# Reading a minibinder's interface with a restriction endonuclease

The target is a restriction endonuclease from Enterobacter, or possibly one domain of it. Its site is a largely nonpolar surface assembled from helices, strands and loops, and facing it is a helical minibinder of 63 residues. Every structure and outcome here comes from computation, with nothing measured at the bench.

Target sequence: MSISSTENNVMEESLQSKADEVESSIRDIYSLASVQRDKVKGEILECLVQLHPDQFEEFCRIFLTKYGFLEMELTSRGRDGGIDVKGALKVCLSYMRVAVQCKKYSPSNKVGRRAISEFRGNITGEFEQGIFITTSSFTKEAAELSFKPSCVPIILIDGQQLSDFMIEKRIGVERELVELYNFEQDLLWV

Starting binder: SREEAFEELLEKARNGEFTIDHLIELAEIMRDDPEAYRRYKRVRDEMGREWLEEQEREERRGR

The two are predicted to dock like this:
Amino acid sequence: MSISSTENNVMEESLQSKADEVESSIRDIYSLASVQRDKVKGEILECLVQLHPDQFEEFCRIFLTKYGFLEMELTSRGRDGGIDVKGALKVCLSYMRVAVQCKKYSPSNKVGRRAISEFRGNITGEFEQGIFITTSSFTKEAAELSFKPSCVPIILIDGQQLSDFMIEKRIGVERELVELYNFEQDLLWV
Amino acid sequence: SREEAFEELLEKARNGEFTIDHLIELAEIMRDDPEAYRRYKRVRDEMGREWLEEQEREERRGR
């Protein structure tokens, strides 16, 4: 006669119910961590928007230095020429010269194509790479202009990307770790 | 592999999915490899020619 399938089903259902509870609690923790991360991004951007423009430019210099750019320096041209920071990346036996413009805008004030075009004009002939950083966002037209391959390429970094990069590189943030445990019955016998 | 990573970076540069992380990785590869640097420059030049040809085709269609 077969083993009681009712007893096996109850035991199997009980074990599955406990596994489902553990999985659910882990998903809840990850969901809350995601919410907390979004709040940190908001705090970052709120702080950056409140900086004086000169402070924002200095932060961008620091940020890019931590990202691996060399010799990042503030420029006097930020007021006159639309370049706030300059630096380099080492390439072969030479350097790729990098120019940076920083625009600290409220979220509703998007960077348009005119700003990108003016920046490109200021860097052509002197720099091999441009970077445009804002606390707000770029219009579609501005983003399309950055993809003009016959010209000096310009990497665009909007506020959302900037806050994501800061968290990922732990710039301006501290990481805290939380231990999660899973029961593995097979480990009882090792 | 390094060559596979380089080719993927060149492809991202062609299709406009190029980020700051990609630029850093590309620069590290090109730092010690003059041929990689020459290939990157050729890709940039080729993209420029292709872009101009596409603009000319669009202008002809618009007539």
């Amino acid at each position: 006669m077969s083993i009681s399938s009712t007893e096996n089903n109850v035991m199997e259902e009980s074990l599955q119910s406990k596994a489902d509870e553990v999985e659910s609690s882990i998903r809840d923790i990850y969901s809350l961590a995601s919410v907390q991360r979004d709040k940190v991004k908001g705090e970052i951007l709120e702080c950056l928007v409140q900086l004086h423009p000169d402070q924002f430019e200095e932060f961008c210099r620091i940020f890019l230095t931590k990202y691996g750019f060399l010799e990042m320096e503030l420029t006097s041209r930020g007021r006159d020429g639309g370049i706030d920071v300059k630096g380099a990346l080492k390439v072969c036996l030479s350097y790729m010269r990098v120019a940076v413009q920083c625009k600290k805008y409220s979220p509703s004030n998007k960077v348009g194509r005119r700003a990108i075009s003016e920046f490109r004009g200021n860097i052509t002939g002197e720099f091999e790479q441009g970077i445009f950083i804002t606390t707000s966002s770029f219009t579609k037209e501005a983003a399309e202009l950055s993809f003009k391959p016959s010209c000096v390429p310009i990497i665009l970094i909007d506020g959302q990307q900037l806050s994501d990069f800061m968290i990922e590189k732990r710039i301006g943030v501290e990481r805290e770790l939380v231990e999660l445990y899973n029961f593995e019955q097979d480990l009882l016998w090792v | 592999s390094r060559e596979e990573a380089f080719e993927e970076l060149l492809e991202k540069a062609r299709n406009g999915e190029f980020t700051i992380d990609h630029l850093i990785e590309l620069a590290e590869i090109m730092r010690d490899d003059p041929e990689a640097y020459r290939r990157y420059k050729r890709v940039r030049d080729e993209m420029g020619r292709e872009w101009l040809e596409e603009q000319e085709r669009e202008e002809r269609r618009g007539r």

Each trial edits the reference, meaning the best design so far.

## Trial 1: G16N + Y40L

Q: Might the G16N + Y40L variant be expected to bind the target more poorly?

A: Yes, poorer binding is expected. In the reference, the binder's loop residue Gly16 grazes target Phe147, while Tyr40, on helix 3, brushes target Met96, Gln129 and Pro153. The variant cannot be placed reliably. Perhaps the loop needs glycine's flexibility, or helix 3 needs the ring, but the pair cannot be separated. Both edits are dropped.

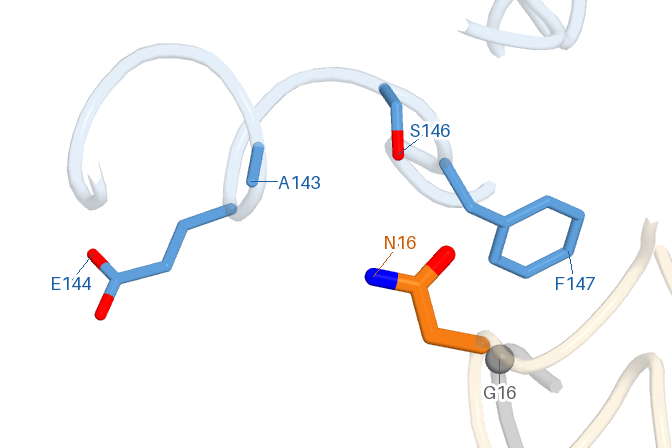
G16N near target Glu144, Ser146 and Phe147, with the old side chain gray, the new one orange and target residues blue. Here and below, any dashes link polar atoms that lie close in one sampled model; the description keeps to bonds found in a majority of the models.

## Trial 2: L23A

Q: Is the predicted effect of L23A on affinity enhancing, neutral or detrimental?

A: Detrimental. Leu23, on the binder's helix 2, nestles against target Phe69, Leu89, Gln129 and Ile155. With alanine, no dependable pose emerges, probably because a methyl group leaves this mostly greasy space unfilled. Leucine stays.

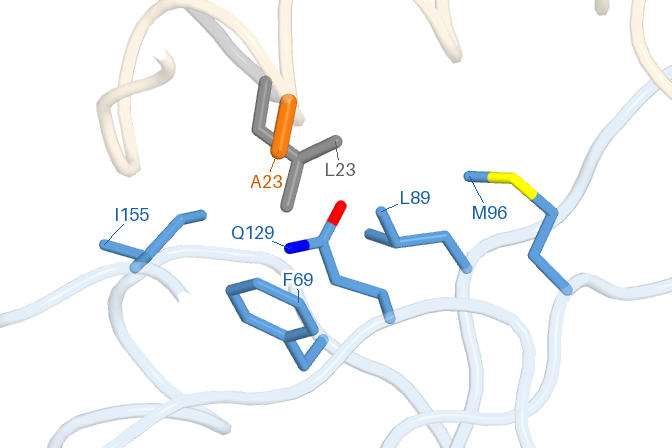
L23A among target Phe69, Leu89, Met96, Gln129 and Ile155.

## Trial 3: A27M + P34W

Q: Tell me, does the A27M + P34W variant gain or lose predicted affinity?

A: It loses a great deal. The binder's Ala27, on helix 2, rests on target Leu89, and Pro34, early in helix 3, rests on target Cys92. With both enlarged, the binder's placement becomes uncertain. Crowding or the loss of proline's backbone constraint could be responsible, though neither edit can be singled out. The reference stands.

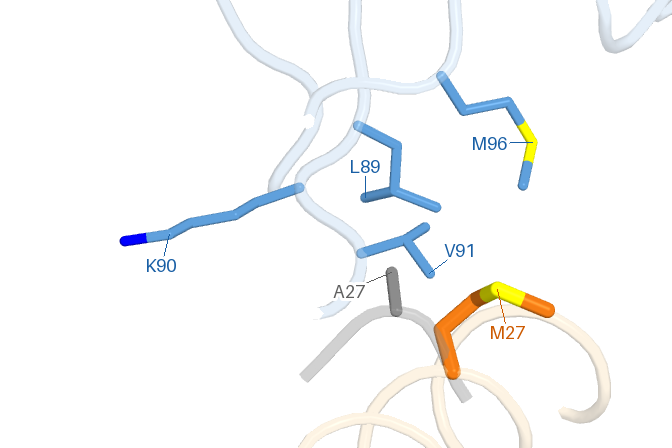
A27M beside target Leu89, Lys90, Val91 and Met96.

## Trial 4: L23M

Q: True or false: relative to the reference, L23M is predicted to favor binding.

A: False; it should disfavor binding. Methionine is nonpolar and close to leucine in size, yet the fit against target Phe69, Leu89, Gln129 and Ile155 gives way to an unreliable pose. Since alanine also fares worse, binder position 23 seems to need leucine's branched shape as well as its bulk. Leu23 remains.

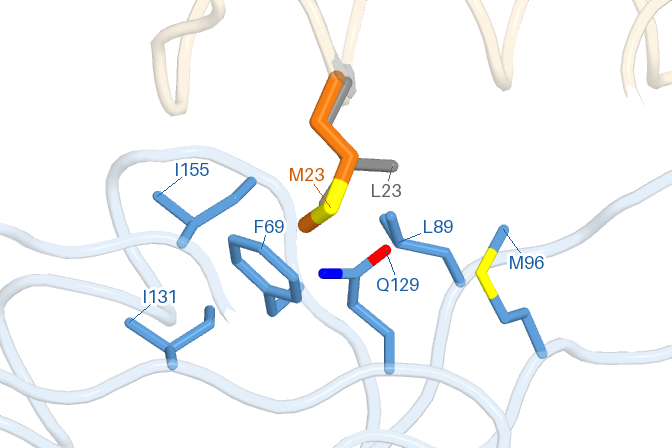
L23M surrounded by target Phe69, Leu89, Gln129, Ile131 and Ile155.

## Trial 5: A13R

Q: Could you tell me whether A13R improves the binder's computed affinity?

A: Yes, computed affinity improves. Ala13, on the binder's helix 1, has no lasting contact with the target, whereas arginine reaches across and hydrogen-bonds to target Gln129. Binder Leu23 also picks up target Met96, although binder Arg44 loses its hydrogen bond to the backbone of target Cys151. The long polar side chain plausibly adds an anchor beside the nonpolar patch. A13R joins the reference.

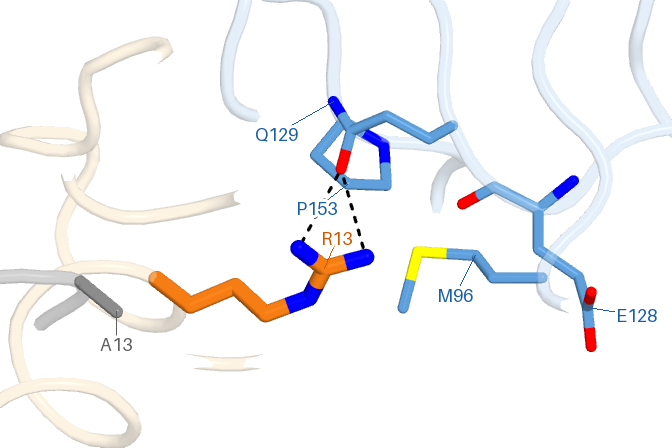
A13R near target Met96, Glu128, Gln129 and Pro153.

## Trial 6: M30E + R31P

Q: Should we expect M30E + R31P to weaken binding?

A: Yes, weaker binding is predicted. Late in the binder's helix 2, Met30 packs against target Val91 and shares a backbone hydrogen bond with target Cys92; Glu30 keeps neither. Binder position 31 trades arginine's contact with target Lys90 for proline's with Cys92.

Nearby contacts shuffle too: binder Phe6 and Tyr40 gain some, while Pro34, Tyr37 and Trp51 lose some. Glutamate is a poor partner for valine and proline strains helices, so either could be at fault. Neither is kept.

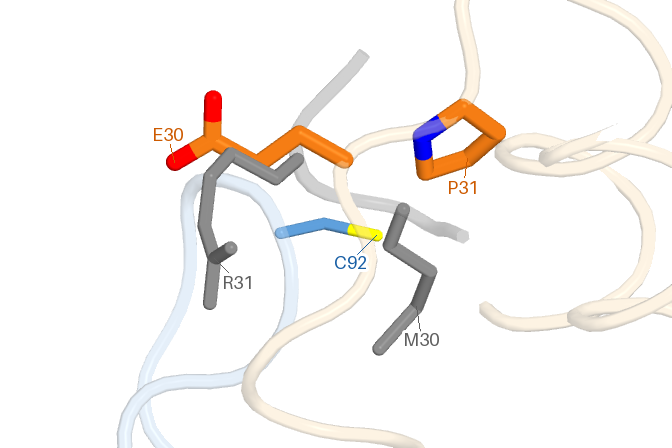
M30E + R31P by target Cys92, with the old binder laid onto the new pose.

## Trial 7: A27W

Q: How would you classify the modelled effect of A27W on affinity: enhancing, neutral or detrimental?

A: Detrimental. Tryptophan keeps alanine's contact with target Leu89 and adds a hydrogen bond to the backbone of target Lys90. However, three neighbors on the binder's helix 2 each give up a packing contact: Asp21 with target Tyr67, Leu23 with Met96, and Ile24 with Leu89. In this setting, the large ring may shift the helix enough to cancel its own benefit. The reference keeps Ala27.

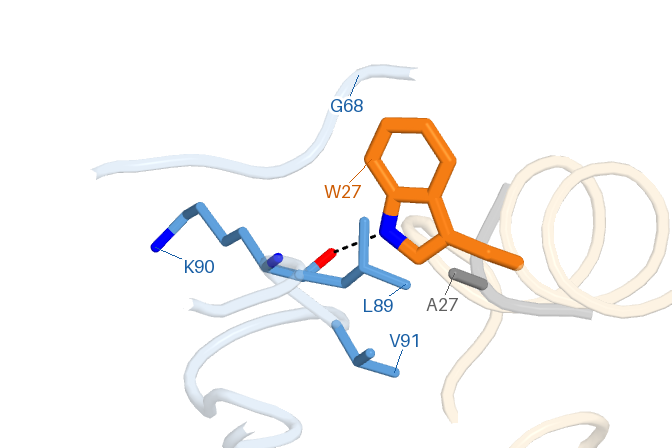
A27W alongside target Gly68, Leu89, Lys90 and Val91.

## Trial 8: I20L + Y37Q

Q: Is predicted affinity gained or lost with I20L + Y37Q?

A: It is lost, by a wide margin. The binder's Ile20, on helix 2, sits in a pocket of target Tyr67, Phe69, Ile157 and Phe165. Its Tyr37, on helix 3, covers target Val91 and Cys92. The variant finds no convincing placement. Reshaping one nonpolar contact while making another polar may loosen the interface in two places, though each edit's share is unknown. Both are discarded.

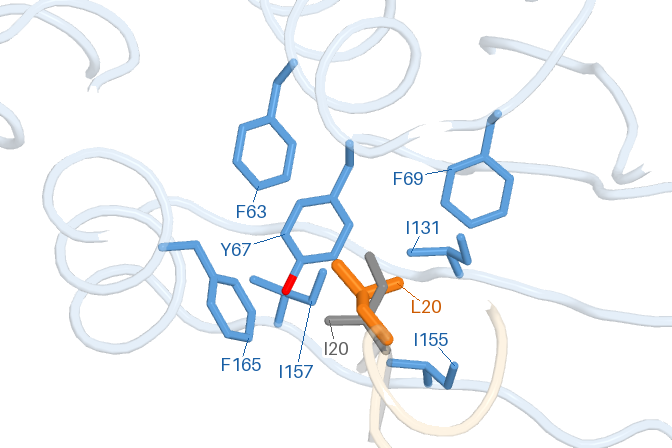
I20L among target Phe63, Tyr67, Phe69, Ile157 and Phe165.

## Trial 9: D45E

Q: True or false: the predictions have D45E favoring binding over the reference.

A: True. Neither aspartate nor glutamate at this position on the binder's helix 3 holds a contact with the target. Next door, though, binder Arg44 recovers its hydrogen bond to the backbone of target Cys151. Glutamate generally suits helices better than aspartate, so it may steady this stretch and help position the arginine. D45E is carried forward.

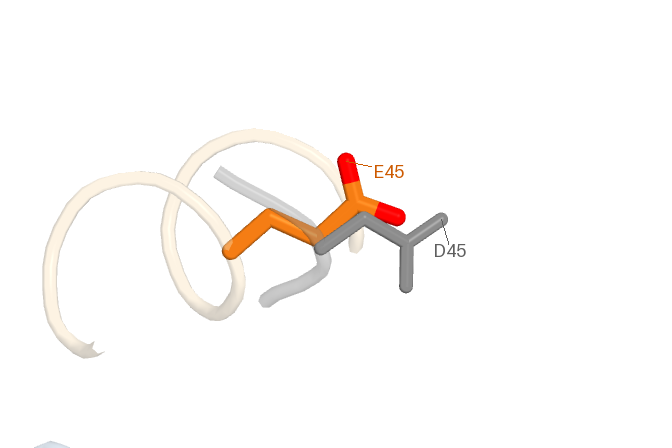
D45E, with no target residue close enough to draw.

## Trial 10: I20F + A27W

Q: Would you kindly say whether I20F + A27W improves predicted affinity?

A: Yes, predicted affinity improves. Binder Phe20 retains isoleucine's partners, target Tyr67, Phe69, Ile157 and Phe165, and also reaches Phe63, Leu64 and Ile131. Binder Trp27 lies against target Gly68 and Leu89 and hydrogen-bonds to the Lys90 backbone.

Elsewhere, binder Phe18 meets target Ile155, and binder Arg31 forms a backbone hydrogen bond with target Cys92. Binder Asp21 leaves target Tyr67 for Phe165, and binder Leu23 leaves target Phe69.

Recall that A27W alone fared worse on an earlier reference. Phenylalanine may fill the aromatic pocket more completely and seat the helix so that tryptophan fits, but I20F is not tested by itself. Both edits enter the reference.

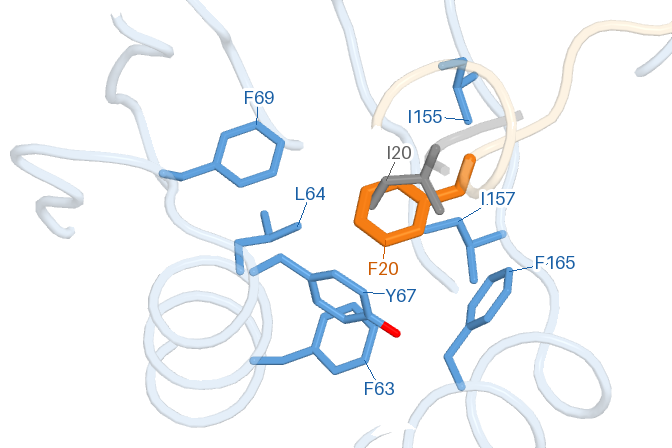
I20F within target Phe63, Leu64, Tyr67, Phe69, Ile157 and Phe165.

## Trial 11: R44E

Q: Might R44E be expected to make a poorer binder?

A: Yes, it should bind more poorly. Arg44, on the binder's helix 3, hydrogen-bonds to the backbone of target Cys151 and leans on target Pro153. Glutamate is shorter, cannot donate to a backbone carbonyl, and keeps neither contact. Binder Met47, Trp51 and Leu52 also lose contacts with target Pro149, Lys148 and Ser150, respectively, although binder Phe20 gains target Ile155. Arginine appears to fasten helix 3 to this loop, and it stays.

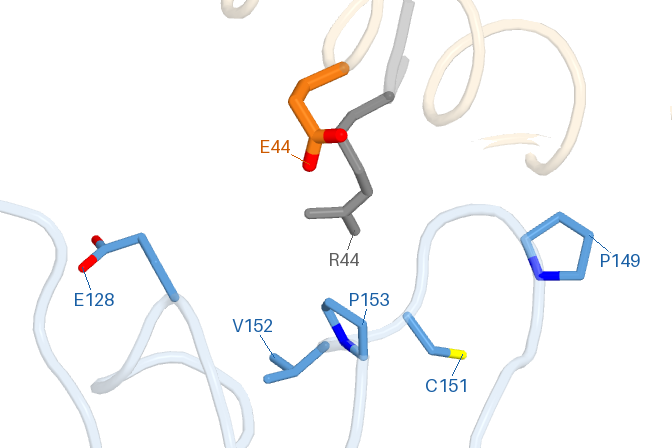
R44E near target Glu128, Pro149, Cys151, Val152 and Pro153.

## Trial 12: F18Q + G48E

Q: Enhancing, neutral or detrimental: what is the predicted effect of F18Q + G48E on affinity?

A: Detrimental. At binder loop position 18, glutamine still touches target Ile155, as phenylalanine does. On helix 3, Gly48 skims target Pro149 and Ser150, while Glu48 skims only Ser150. Binder Arg44 loses its bond to target Cys151, and binder Met47 and Trp51 slip off target Pro149 and Lys148. The losses cluster around position 48, hinting at crowding, but this pair alone cannot settle the cause. The reference is unchanged.

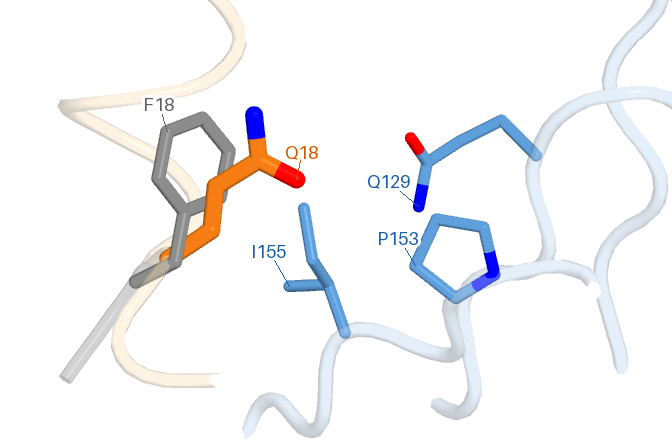
F18Q beside target Gln129, Pro153 and Ile155.

## Trial 13: E59R

Q: Tell me whether the E59R variant is computed to gain or lose affinity.

A: Neither; predicted affinity is about the same. Position 59 lies toward the far end of the binder's helix 3, where neither side chain engages the target. Reversing a charge there seems to matter little, and Glu59 stays.

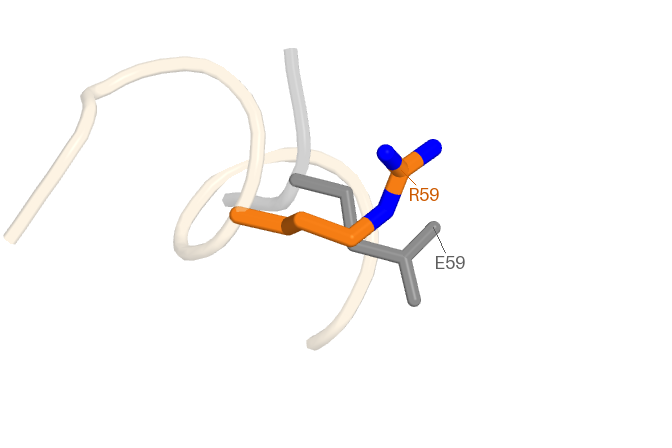
E59R, with no target residue near enough to show.

## Trial 14: G48E

Q: True or false: G48E by itself is predicted to favor binding.

A: False; it should disfavor binding. Binder Gly48 only grazes target Pro149 and Ser150, whereas glutamate presses on Ser150, and binder Met47 gains target Phe147. The added contacts do not explain the decline. Glycine may let helix 3 approach the loop closely, or the new charge may be awkward to bury. This edit could account for trial 12, leaving the effect of F18Q unresolved. Glycine is retained.

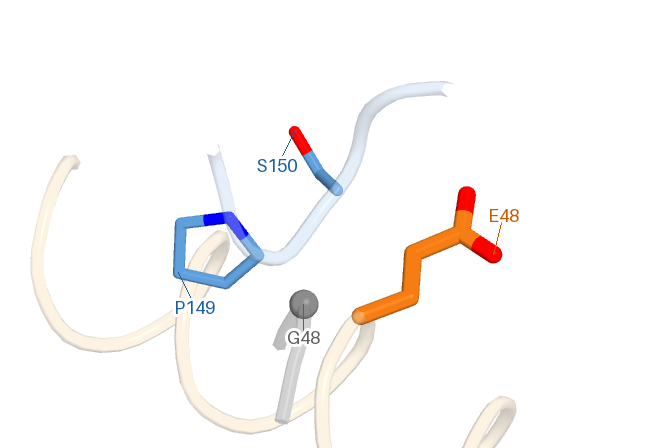
G48E next to target Pro149 and Ser150.

## Trial 15: R14E

Q: May I ask whether R14E improves the modelled affinity?

A: No, modelled affinity drops. At this position on the binder's helix 1, arginine and glutamate alike make only glancing contact with target Phe147, so contacts offer no explanation. Longer-range electrostatics or the binder's own stability might be involved. Arg14 remains.

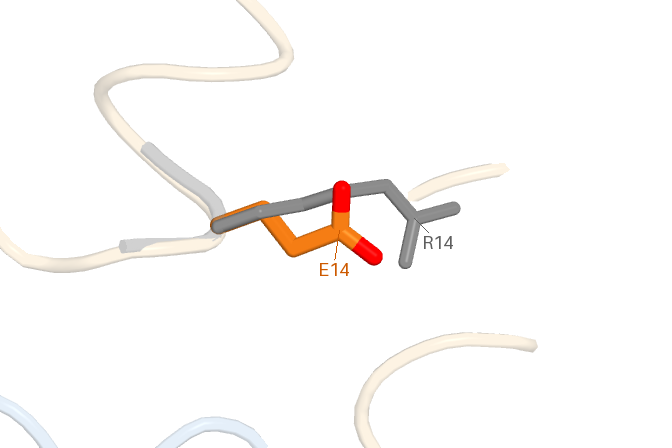
R14E, with no target residue within drawing range.

## Trial 16: W27M

Q: Would you expect the W27M variant to bind less well?

A: Yes, poorer binding is predicted. Binder Met27 keeps target Leu89 and gains Met96, but gives up tryptophan's contact with Gly68 and its hydrogen bond to the Lys90 backbone. Binder Leu23 gains target Leu89, and binder Met30 gains Val91 and a backbone bond to Cys92, apparently without making up the difference. With Phe20 present, tryptophan's broad ring and hydrogen-bond donor seem to suit this spot better. Trp27 stays.

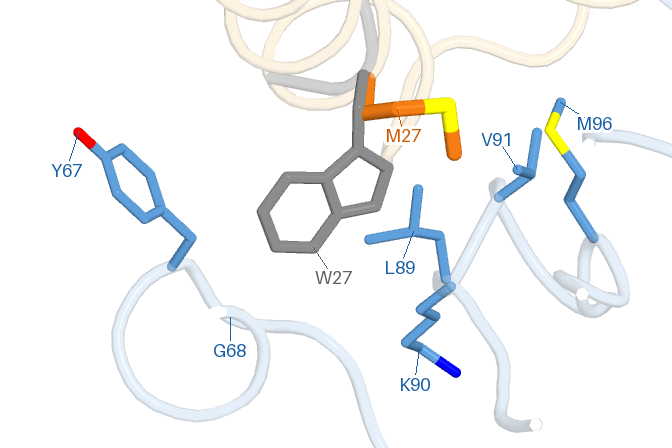
W27M near target Gly68, Leu89, Lys90, Val91 and Met96.

## What this target wants

The best design is the one from trial 10, carrying A13R + I20F + A27W + D45E. Its interface is modelled with confidence, and its predicted binding is far better than that of the starting binder.

Final binder: SREEAFEELLEKRRNGEFTFDHLIELWEIMRDDPEAYRRYKRVREEMGREWLEEQEREERRGR

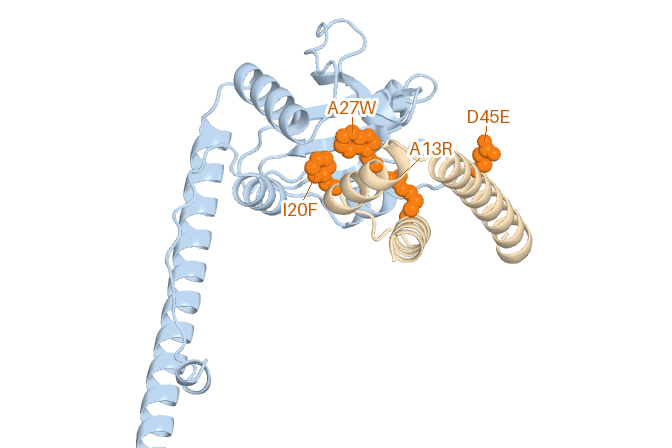
The final complex, with the target pale blue, the binder pale orange and the side chains that differ from the start as orange spheres.

The predictions favor a nonpolar core on the binder's helix 2: aromatic Phe20 in the pocket around target Phe63, Tyr67, Phe69 and Phe165, branched Leu23 against target Gln129 and Ile155, and Trp27 over target Leu89. Phe20 and Trp27 are favored as a pair, since tryptophan alongside Ile20 fares worse.

Around that core, they favor long hydrogen-bond donors, with binder Arg13 reaching target Gln129 and binder Arg44 reaching the Cys151 backbone, perhaps supported by Glu45. Binder Met47, Trp51 and Leu52 supply nonpolar cover for the target loop from Lys148 to Ser150. Binder Pro34 and Tyr37 cover target Cys92 and Val91, though they are edited only in pairs.

The predictions advise against alanine or methionine at binder position 23, methionine in place of Trp27, and glutamate at 14, 44 or 48. They also suggest judging a side chain by what happens to its neighbors, because a new contact can come at the cost of several old ones.